Designing a nanobody against an archaeal CopY family regulator

The target is a CopY family transcriptional regulator from Candidatus Bathyarchaeota archaeon RBG_13_52_12.

Target sequence: MMKNIEYDMSQIGLRAVVKEWQEKVLRVVWETGEGINSRMVYEKVNKLLGSESISRASVINFLEDMREMGVLRGEERTGKGGHHWVYFPALDEAGFKRFVAEKLISSLLKSFPEETRKAIRST

Starting nanobody, numbered sequentially: EVQLQASGGGLVQAGGSLRLSCAASRSLYSFLAAGWYRQAPGKQRELVASIDIIEDTNYPDSVKGRFAISRDNAENTVYLQMNSLKPEDTAVYYCNTEDFSRRNFWGQGTQVTVSS

Computed backbone of the complex, before any changes:
Amino acid sequence: MMKNIEYDMSQIGLRAVVKEWQEKVLRVVWETGEGINSRMVYEKVNKLLGSESISRASVINFLEDMREMGVLRGEERTGKGGHHWVYFPALDEAGFKRFVAEKLISSLLKSFPEETRKAIRST
Amino acid sequence: EVQLQASGGGLVQAGGSLRLSCAASRSLYSFLAAGWYRQAPGKQRELVASIDIIEDTNYPDSVKGRFAISRDNAENTVYLQMNSLKPEDTAVYYCNTEDFSRRNFWGQGTQVTVSS
């Protein structure tokens, strides 16, 4: 099941669609390049947050949501302690921004097909 | 899980017409684009028509003016109208959808055979 995008019109950039900690998760994965497990993402993100902290469960849930949506890619691995995921970018930052824009436009086309088409074509 | 059911192929004389249908198991608004591809024996699969979410279409020169792709959002179905068919259009035709993360989903093929 695809996760719905919530767009905060009061924000600019990625913060319009993800919280600050979620943006940091994406940037950690994009910048690592070679794949990263959830523990390392959790540690790096919390180091970047200063006085705030985000639970490991929240980080794992977000990583899994992004994998299911196709924003991240994952490899399931089995080792000591059981199963875990290693995450890779499926979309880079530009690709993610386009993913968001296209999903929002599609939602508008479903609701207001004629009006949305006119709006797109007049710009 | 995305499932695509392609149908409408068959045997037709040169100069004839066929209409292919591709029924999707999800709303067509779940996809950035849909298309029809074909593959003749010994050849690579090639695009013959695409349609995006604002219904802009694209065709290679080999079929332009003869083939028309359309979509029915209420029935979650994509169509390919094929007119003025030629023997070189003989192939297995596959429908495809592409989601917003650029993942592709394929239907099973439907055979189109154009006799001279």
């Amino acid at each position: 099941m695809m996760k719905n995008i919530e767009y905060d019109m009061s924000q600019i950039g990625l913060r319009a669609v993800v919280k600050e900690w979620q943006e940091k998760v994406l940037r950690v994965v994009w910048e690592t390049g070679e794949g990263i497990n959830s523990r390392m993402v959790y540690e790096k993100v919390n180091k970047l947050l200063g006085s705030e902290s985000i639970s490991r469960a929240s980080v794992i849930n977000f990583l899994e949501d992004m994998r299911e949506m196709g924003v991240l890619r994952g490899e399931e691995r089995t080792g000591k302690g059981g199963h875990h995921w290693v995450y890779f970018p499926a979309l880079d930052e530009a690709g993610f921004k386009r993913f968001v824009a296209e999903k929002l436009i599609s939602s508008l086309l479903k609701s207001f097909p004629e009006e949305t088409r006119k709006a797109i074509r007049s710009t | 899980e995305v499932q695509l059911q392609a149908s409408g192929g068959g045997l037709v004389q040169a100069g004839g017409s066929l209409r292919l249908s591709c029924a999707a198991s999800r709303s067509l608004y779940s996809f950035l684009a849909a298309g029809w591809y074909r593959q003749a024996p010994g050849k690579q699969r090639e695009l013959v028509a695409s349609i995006d979410i604002i219904e802009d279409t694209n065709y290679p020169d080999s079929v332009k003016g003869r083939f028309a792709i359309s979509r029915d959002n209420a029935e979650n179905t994509v169509y390919l109208q094929m007119n003025s068919l030629k023997p070189e259009d003989t192939a297995v035709y596959y429908c495809n959808t592409e989601d917003f993360s650029r993942r592709n989903f394929w239907g099973q093929g439907t055979q189109v055979t154009v006799s001279s």

All structures here are computed, so read every effect on binding as a prediction rather than a measurement.

The first variant is p.Phe100Trp, in the nanobody's CDR3 loop, where phenylalanine rests against the target's Phe99, Glu102, Lys103 and Ser106. Predicted binding is about the same, and the starting design remains the parent sequence. Tryptophan lies against target Ala101, Glu102 and Ile105 in a shifted pose, and the binder's Tyr29 loses its backbone hydrogen bond. The larger ring seems to trade one fit for another.

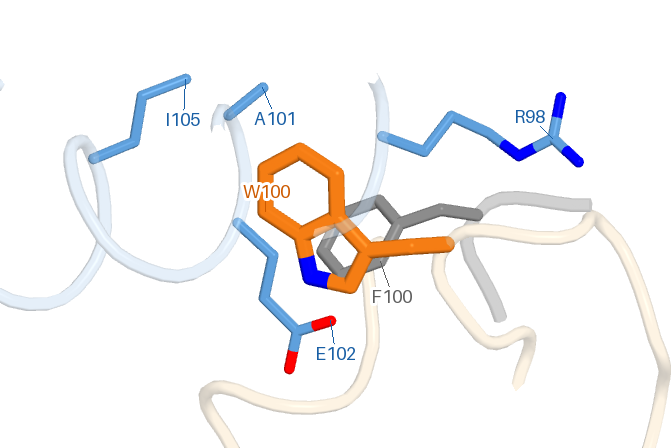
The swap p.Phe100Trp near target Ala101, Glu102 and Ile105, overlaid on the new pose, with the old side chain gray, the new one orange and target residues blue. The close-ups each come from a single predicted structure, whose polar contacts are dashed; the description keeps to bonds found in a majority of the models.

Next comes p.Glu55Gly/p.Asp56Glu/p.Arg103Glu. In CDR2, Glu55 grazes target Arg117 and Asp56 forms a salt bridge with target Arg121; in CDR3, Arg103 hydrogen-bonds to the backbone of target Glu68. By the model, this variant is far less likely to bind. It has no reliable placement. Glutamate cannot donate arginine's hydrogen bond, a plausible cause, but the other swaps may contribute.

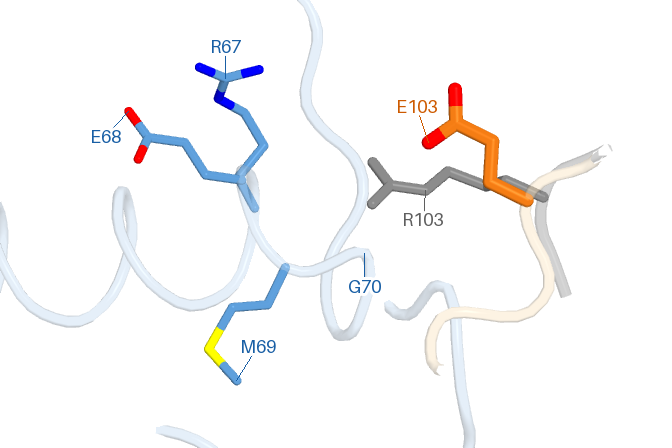
The swap p.Arg103Glu, overlaid on the parent pose near target Glu68 and Met69.

The swap p.Ser101Ala removes a CDR3 hydroxyl. Serine hydrogen-bonds to the backbone of target Met69 and sits against Gly70 and Phe99. The variant is predicted to bind more tightly and becomes the parent sequence. Alanine gives up the hydrogen bond but keeps the packing. A buried hydroxyl must shed its water, so a methyl group may suit this partly nonpolar spot better.

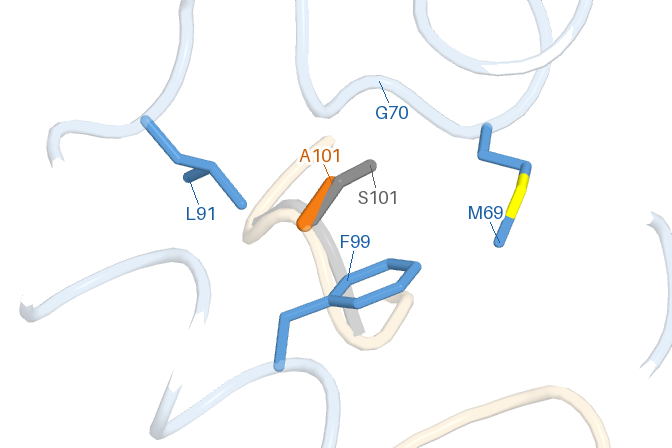
The swap p.Ser101Ala beside target Met69, Gly70 and Phe99.

In p.Arg102Tyr, the binder gives up a CDR3 arginine that forms a salt bridge with target Glu102 while lying near the like charge of target Arg98. Predicted binding is much weaker, so the swap is dropped. The model finds no dependable pose, suggesting that the salt bridge is worth more than the nearby repulsion costs.

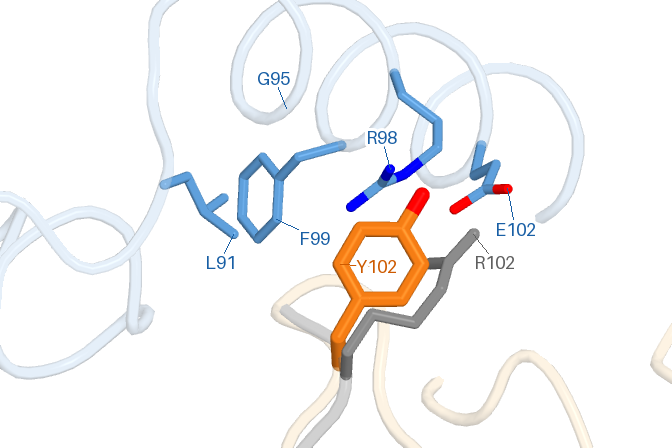
The swap p.Arg102Tyr, overlaid on the parent pose near target Arg98 and Glu102.

With p.Phe100Met, a flexible chain replaces the ring that touches target Phe99, Glu102, Lys103 and Ser106. The model sees little change, and the parent sequence keeps phenylalanine. Methionine holds these contacts except Ser106, while the binder's Ile54 picks up target Arg117. A sizeable nonpolar side chain seems sufficient, aromatic or not.

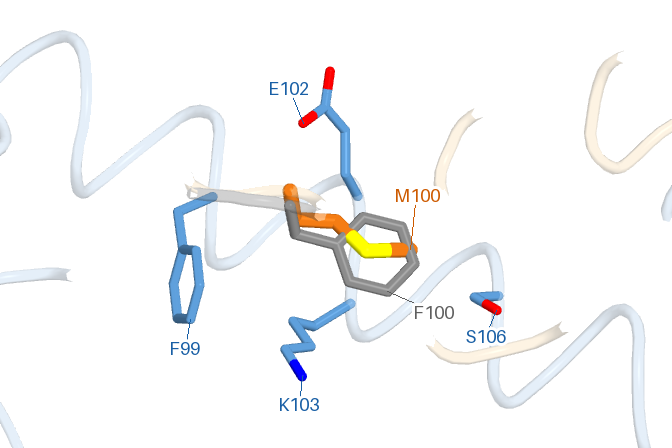
The swap p.Phe100Met among target Phe99, Glu102, Lys103 and Ser106.

The variant p.Arg102His again replaces the salt-bridge partner of target Glu102. It is less likely to bind, by the model, and is set aside. Histidine only brushes target Leu91. Shorter and mostly uncharged at neutral pH, it is probably a poor partner for the glutamate.

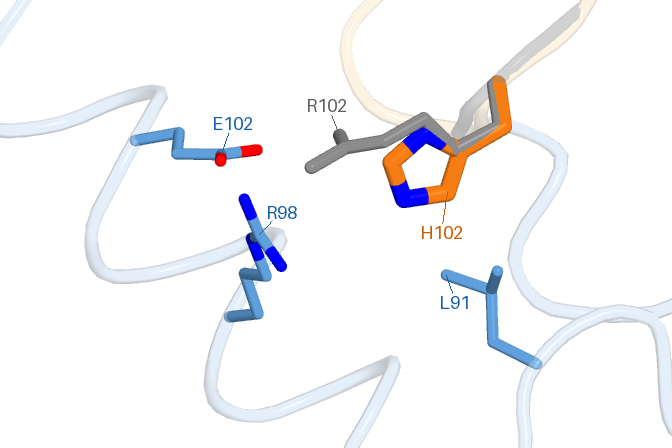
The swap p.Arg102His near target Leu91, Arg98 and Glu102.

Next, p.Ala101Gly removes the methyl group lying against target Gly70 and Phe99. This variant is predicted to bind far more weakly, so alanine stays. Glycine makes only glancing contact with target Met69, Gly70, Leu91 and Phe99. It likely leaves a gap and loosens the loop, whereas serine and alanine both occupy the space.

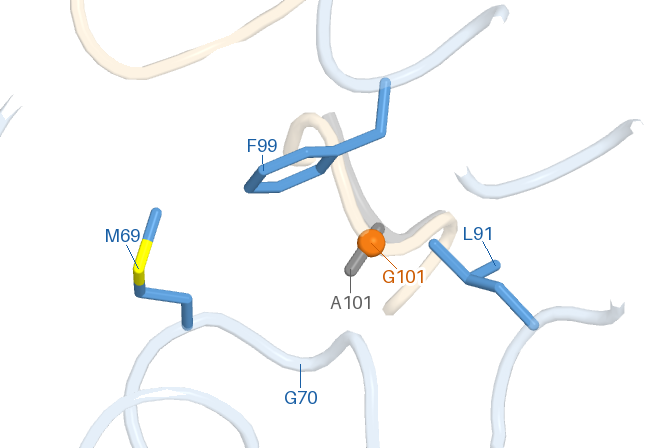
The swap p.Ala101Gly beside target Met69, Gly70, Leu91 and Phe99.

The variant p.Ile53Met/p.Phe100Lys/p.Arg103Glu spans two loops. Ile53, in CDR2, touches target Ser106 and Leu109, and Phe100 covers the patch around target Phe99. Arg103 now hydrogen-bonds to the backbones of target Glu68 and Met69 and rests on Gly70. Binding becomes much less likely, by the model. No convincing complex emerges. Burying lysine near target Lys103 and placing glutamate beside backbone carbonyls could both hurt, but these swaps cannot be judged separately.

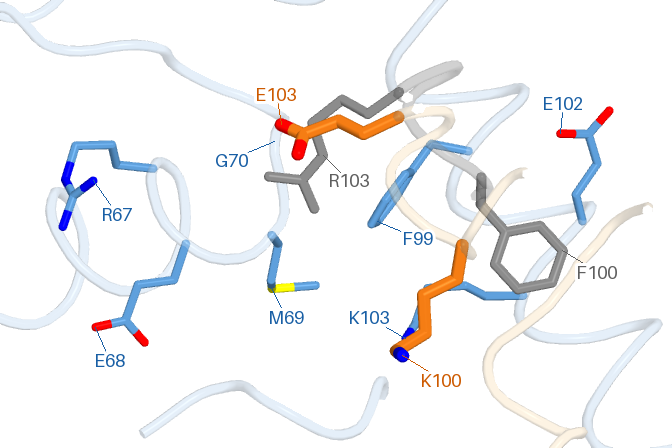
The swaps p.Phe100Lys/p.Arg103Glu, overlaid on the parent pose near target Glu68, Met69, Phe99 and Lys103.

In p.Tyr29Asp/p.Phe100Arg/p.Arg102Gln, the CDR1 tyrosine has a backbone hydrogen bond with target Ser106 and leans on Leu109 and Lys110. Phe100 packs around target Phe99, and Arg102 pairs with target Glu102. The prediction is far weaker binding, and the parent sequence stands. The pose is uncertain. Charges replace packing rings while a salt-bridging charge disappears, and any of these might be responsible.

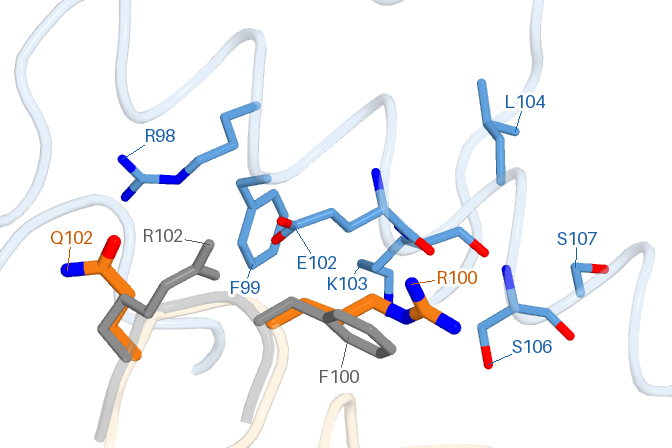
The swaps p.Phe100Arg/p.Arg102Gln, overlaid on the parent pose near target Arg98, Phe99, Glu102 and Lys103.

The swap p.Tyr29Leu changes only the ring that lies on target Leu109 and Lys110. By the model, this variant is much less likely to bind, and it is discarded. With no trustworthy pose, the cause is unclear, but being hydrophobic appears insufficient here. Branched leucine may not reproduce tyrosine's broad, flat surface.

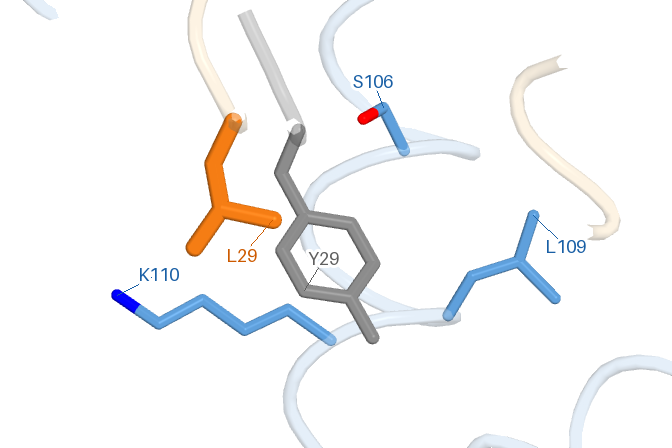
The swap p.Tyr29Leu near target Ser106, Leu109 and Lys110.

At the same site, p.Tyr29His puts a smaller ring in place of the tyrosine contacting target Ser106, Leu109 and Lys110. Weaker binding is predicted, so tyrosine stays. Histidine keeps the backbone hydrogen bond and the Lys110 contact but loses Leu109. Since it fares better than leucine, both ring shape and reach probably matter.

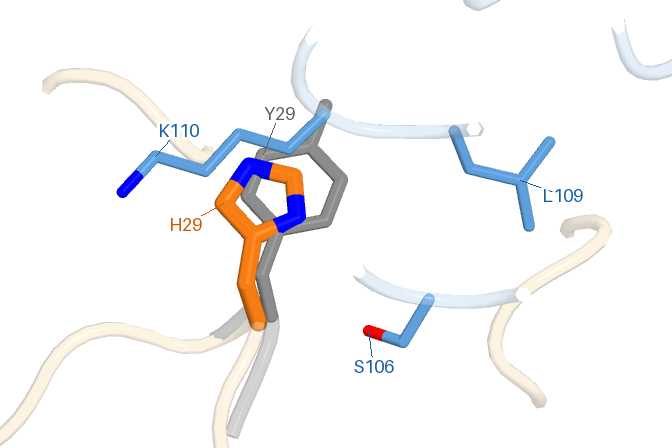
The swap p.Tyr29His near target Ser106, Leu109 and Lys110.

With p.Arg102Gly, the side chain pairing with target Glu102 is removed entirely. The variant is predicted to bind much more weakly and is not kept. The model cannot place it with confidence. Glycine offers no charge, and its flexibility may also unsettle CDR3.

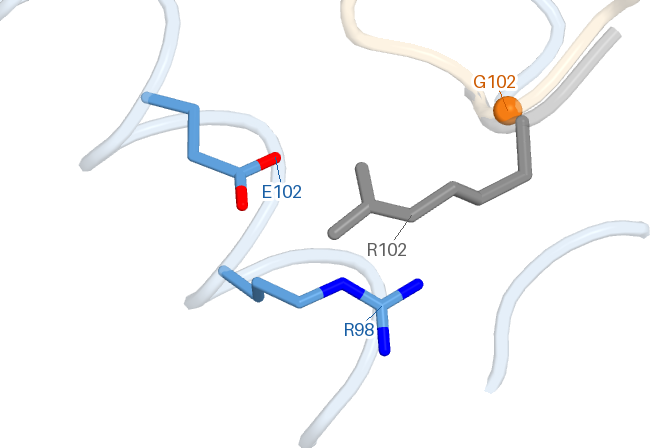
The swap p.Arg102Gly, overlaid on the parent pose near target Arg98 and Glu102.

The swap p.Arg102Asn puts a neutral amide in place of that same salt-bridging arginine. Binding is far less likely, by the model, and arginine stays. Again no clear pose forms. Polarity alone seems inadequate: every replacement tried here lacks arginine's long, positively charged chain, and all fare worse.

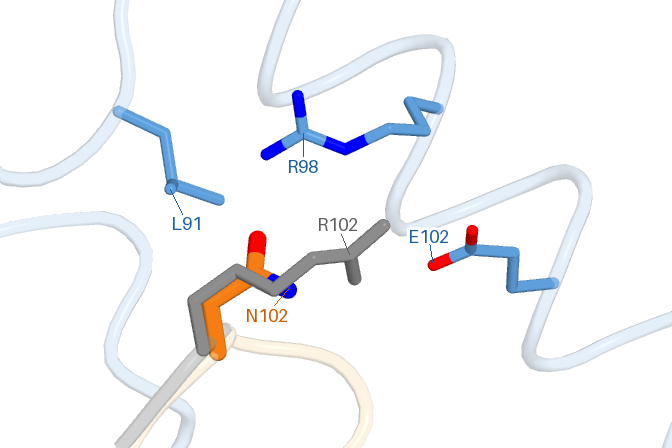
The swap p.Arg102Asn, overlaid on the parent pose near target Leu91, Arg98 and Glu102.

Now p.Ile53Met appears alone, replacing the isoleucine against target Ser106 and Leu109. The model predicts tighter binding, and this becomes the parent sequence. Methionine keeps those contacts and extends to target Glu102 and Ile105. Its longer, unbranched chain probably follows the helix surface better. This also suggests that the accompanying swaps caused the earlier loss with p.Ile53Met/p.Phe100Lys/p.Arg103Glu.

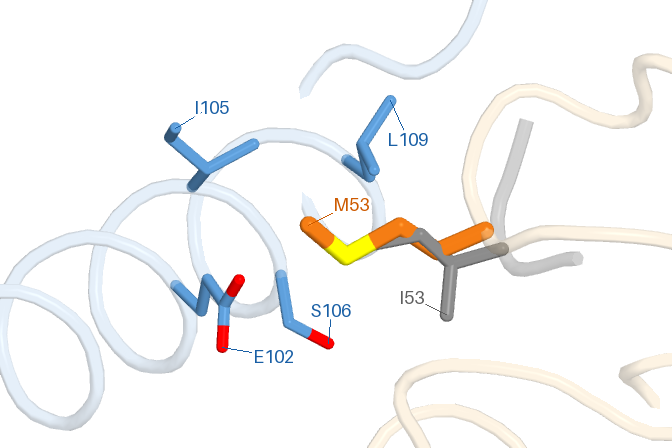
The swap p.Ile53Met along target Glu102, Ile105, Ser106 and Leu109.

The variant p.Tyr29Leu/p.Ala101Asn/p.Arg102Gly alters the ring on target Leu109 and Lys110, the methyl on Gly70 and Phe99, and the arginine that pairs with Glu102 and now also rests on Arg98. It is predicted to bind far more weakly and is dropped. No credible pose remains. The leucine and glycine swaps were each damaging alone, so little can be learned about asparagine.

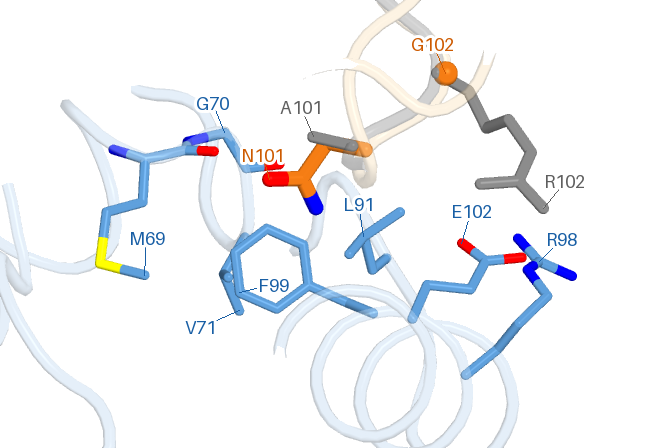
The swaps p.Ala101Asn/p.Arg102Gly, overlaid on the parent pose near target Gly70, Arg98, Phe99 and Glu102.

In p.Glu55Phe, the binder loses a glutamate that, in the current parent sequence, forms a salt bridge with target Arg117. The variant is less likely to bind, by the model, so glutamate stays. Phenylalanine does lie against Arg117, but that contact apparently cannot repay the lost charge pairing.

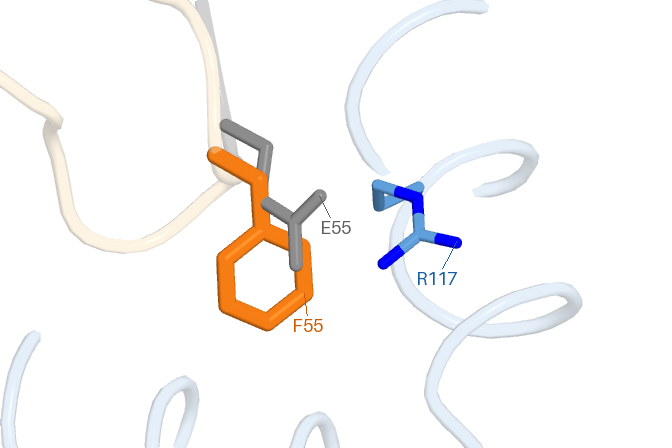
The swap p.Glu55Phe beside target Arg117.

Next is p.Leu32Gln/p.Asp56Val/p.Arg103Lys. Leu32, in CDR1, touches target Glu102, Asp56 pairs with target Arg121, and Arg103 hydrogen-bonds to the backbones of target Glu68 and Met69. Predicted binding falls sharply, leaving the parent sequence unchanged. The complex is not reliably placed. Valine cannot form the salt bridge, glutamine adds polarity, and lysine lacks arginine's forked tip, but their shares of the loss are unknown.

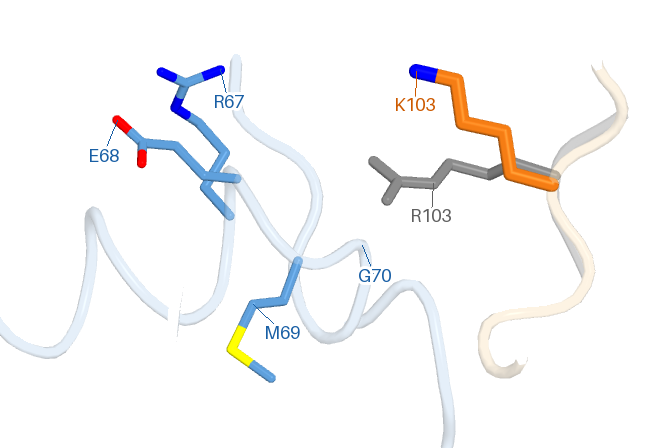
The swap p.Arg103Lys, overlaid on the parent pose near target Glu68, Met69 and Gly70.

The variant p.Leu32Val/p.Ile54Leu/p.Phe100Met changes all three loops. Leu32 touches target Glu102; Ile54 lies on target Leu109 and Ile120, with a backbone hydrogen bond to Arg121; and Phe100 contacts target Phe99, Glu102, Lys103 and Ser106. It is predicted to bind more tightly, and all three swaps are kept. Valine and leucine retain their predecessors' contacts, while methionine loses Ser106, so the contacts do not explain the gain. Methionine alone made little difference in an earlier parent sequence, and no single swap can be credited.

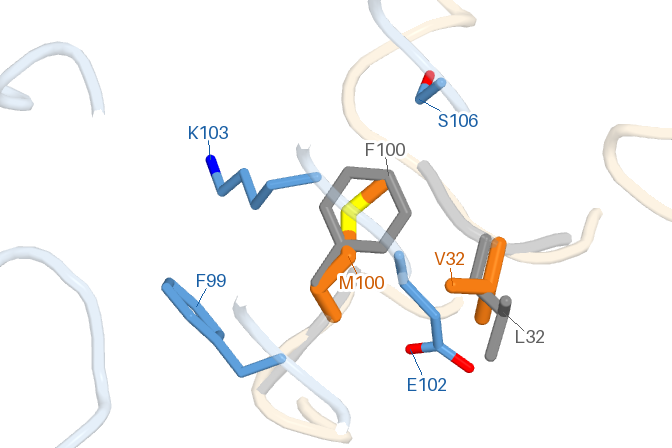
The swaps p.Leu32Val/p.Phe100Met near target Phe99, Glu102, Lys103 and Ser106.

This variant is the best overall, carrying p.Leu32Val/p.Ile53Met/p.Ile54Leu/p.Phe100Met/p.Ser101Ala. Its interface is confidently modeled, and it is predicted to bind far more tightly than the starting design.

Final sequence: EVQLQASGGGLVQAGGSLRLSCAASRSLYSFVAAGWYRQAPGKQRELVASIDMLEDTNYPDSVKGRFAISRDNAENTVYLQMNSLKPEDTAVYYCNTEDMARRNFWGQGTQVTVSS

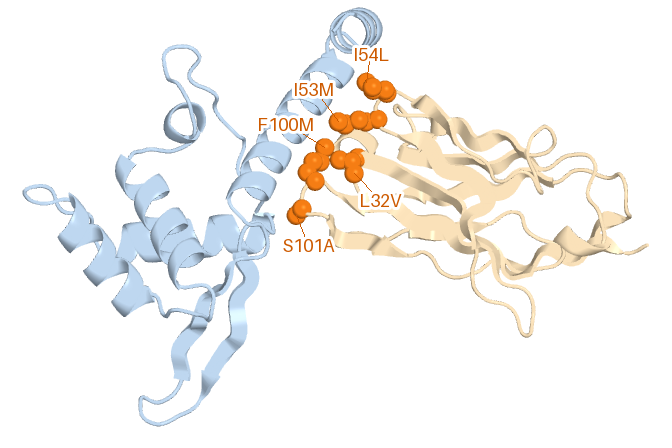
The final complex, with the target pale blue, the nanobody pale orange and side chains that differ from the start as orange spheres.

The predictions favor a binder that covers the target's helical surface from Phe99 to Lys110 with uncharged side chains. That means tyrosine at binder position 29 against target Leu109 and Lys110, methionine at 53 reaching target Ile105, and a sizeable nonpolar residue at 100. Aliphatic residues serve at 32, beside target Glu102, and at 54, on target Leu109 and Ile120. At 101, against target Gly70 and Phe99, alanine is preferred to serine and strongly preferred to glycine.

Around this packing, the predictions favor matched charges, most clearly binder Arg102 with target Glu102. Binder Glu55 is preferred to phenylalanine beside target Arg117. Binder Asp56, paired with target Arg121, and binder Arg103, bonded to the target's Met69 backbone, also seem worth keeping, though neither was changed alone. The models argue against replacing Arg102, shrinking the ring at 29 or emptying position 101 and, more tentatively, against putting charges at the packing positions.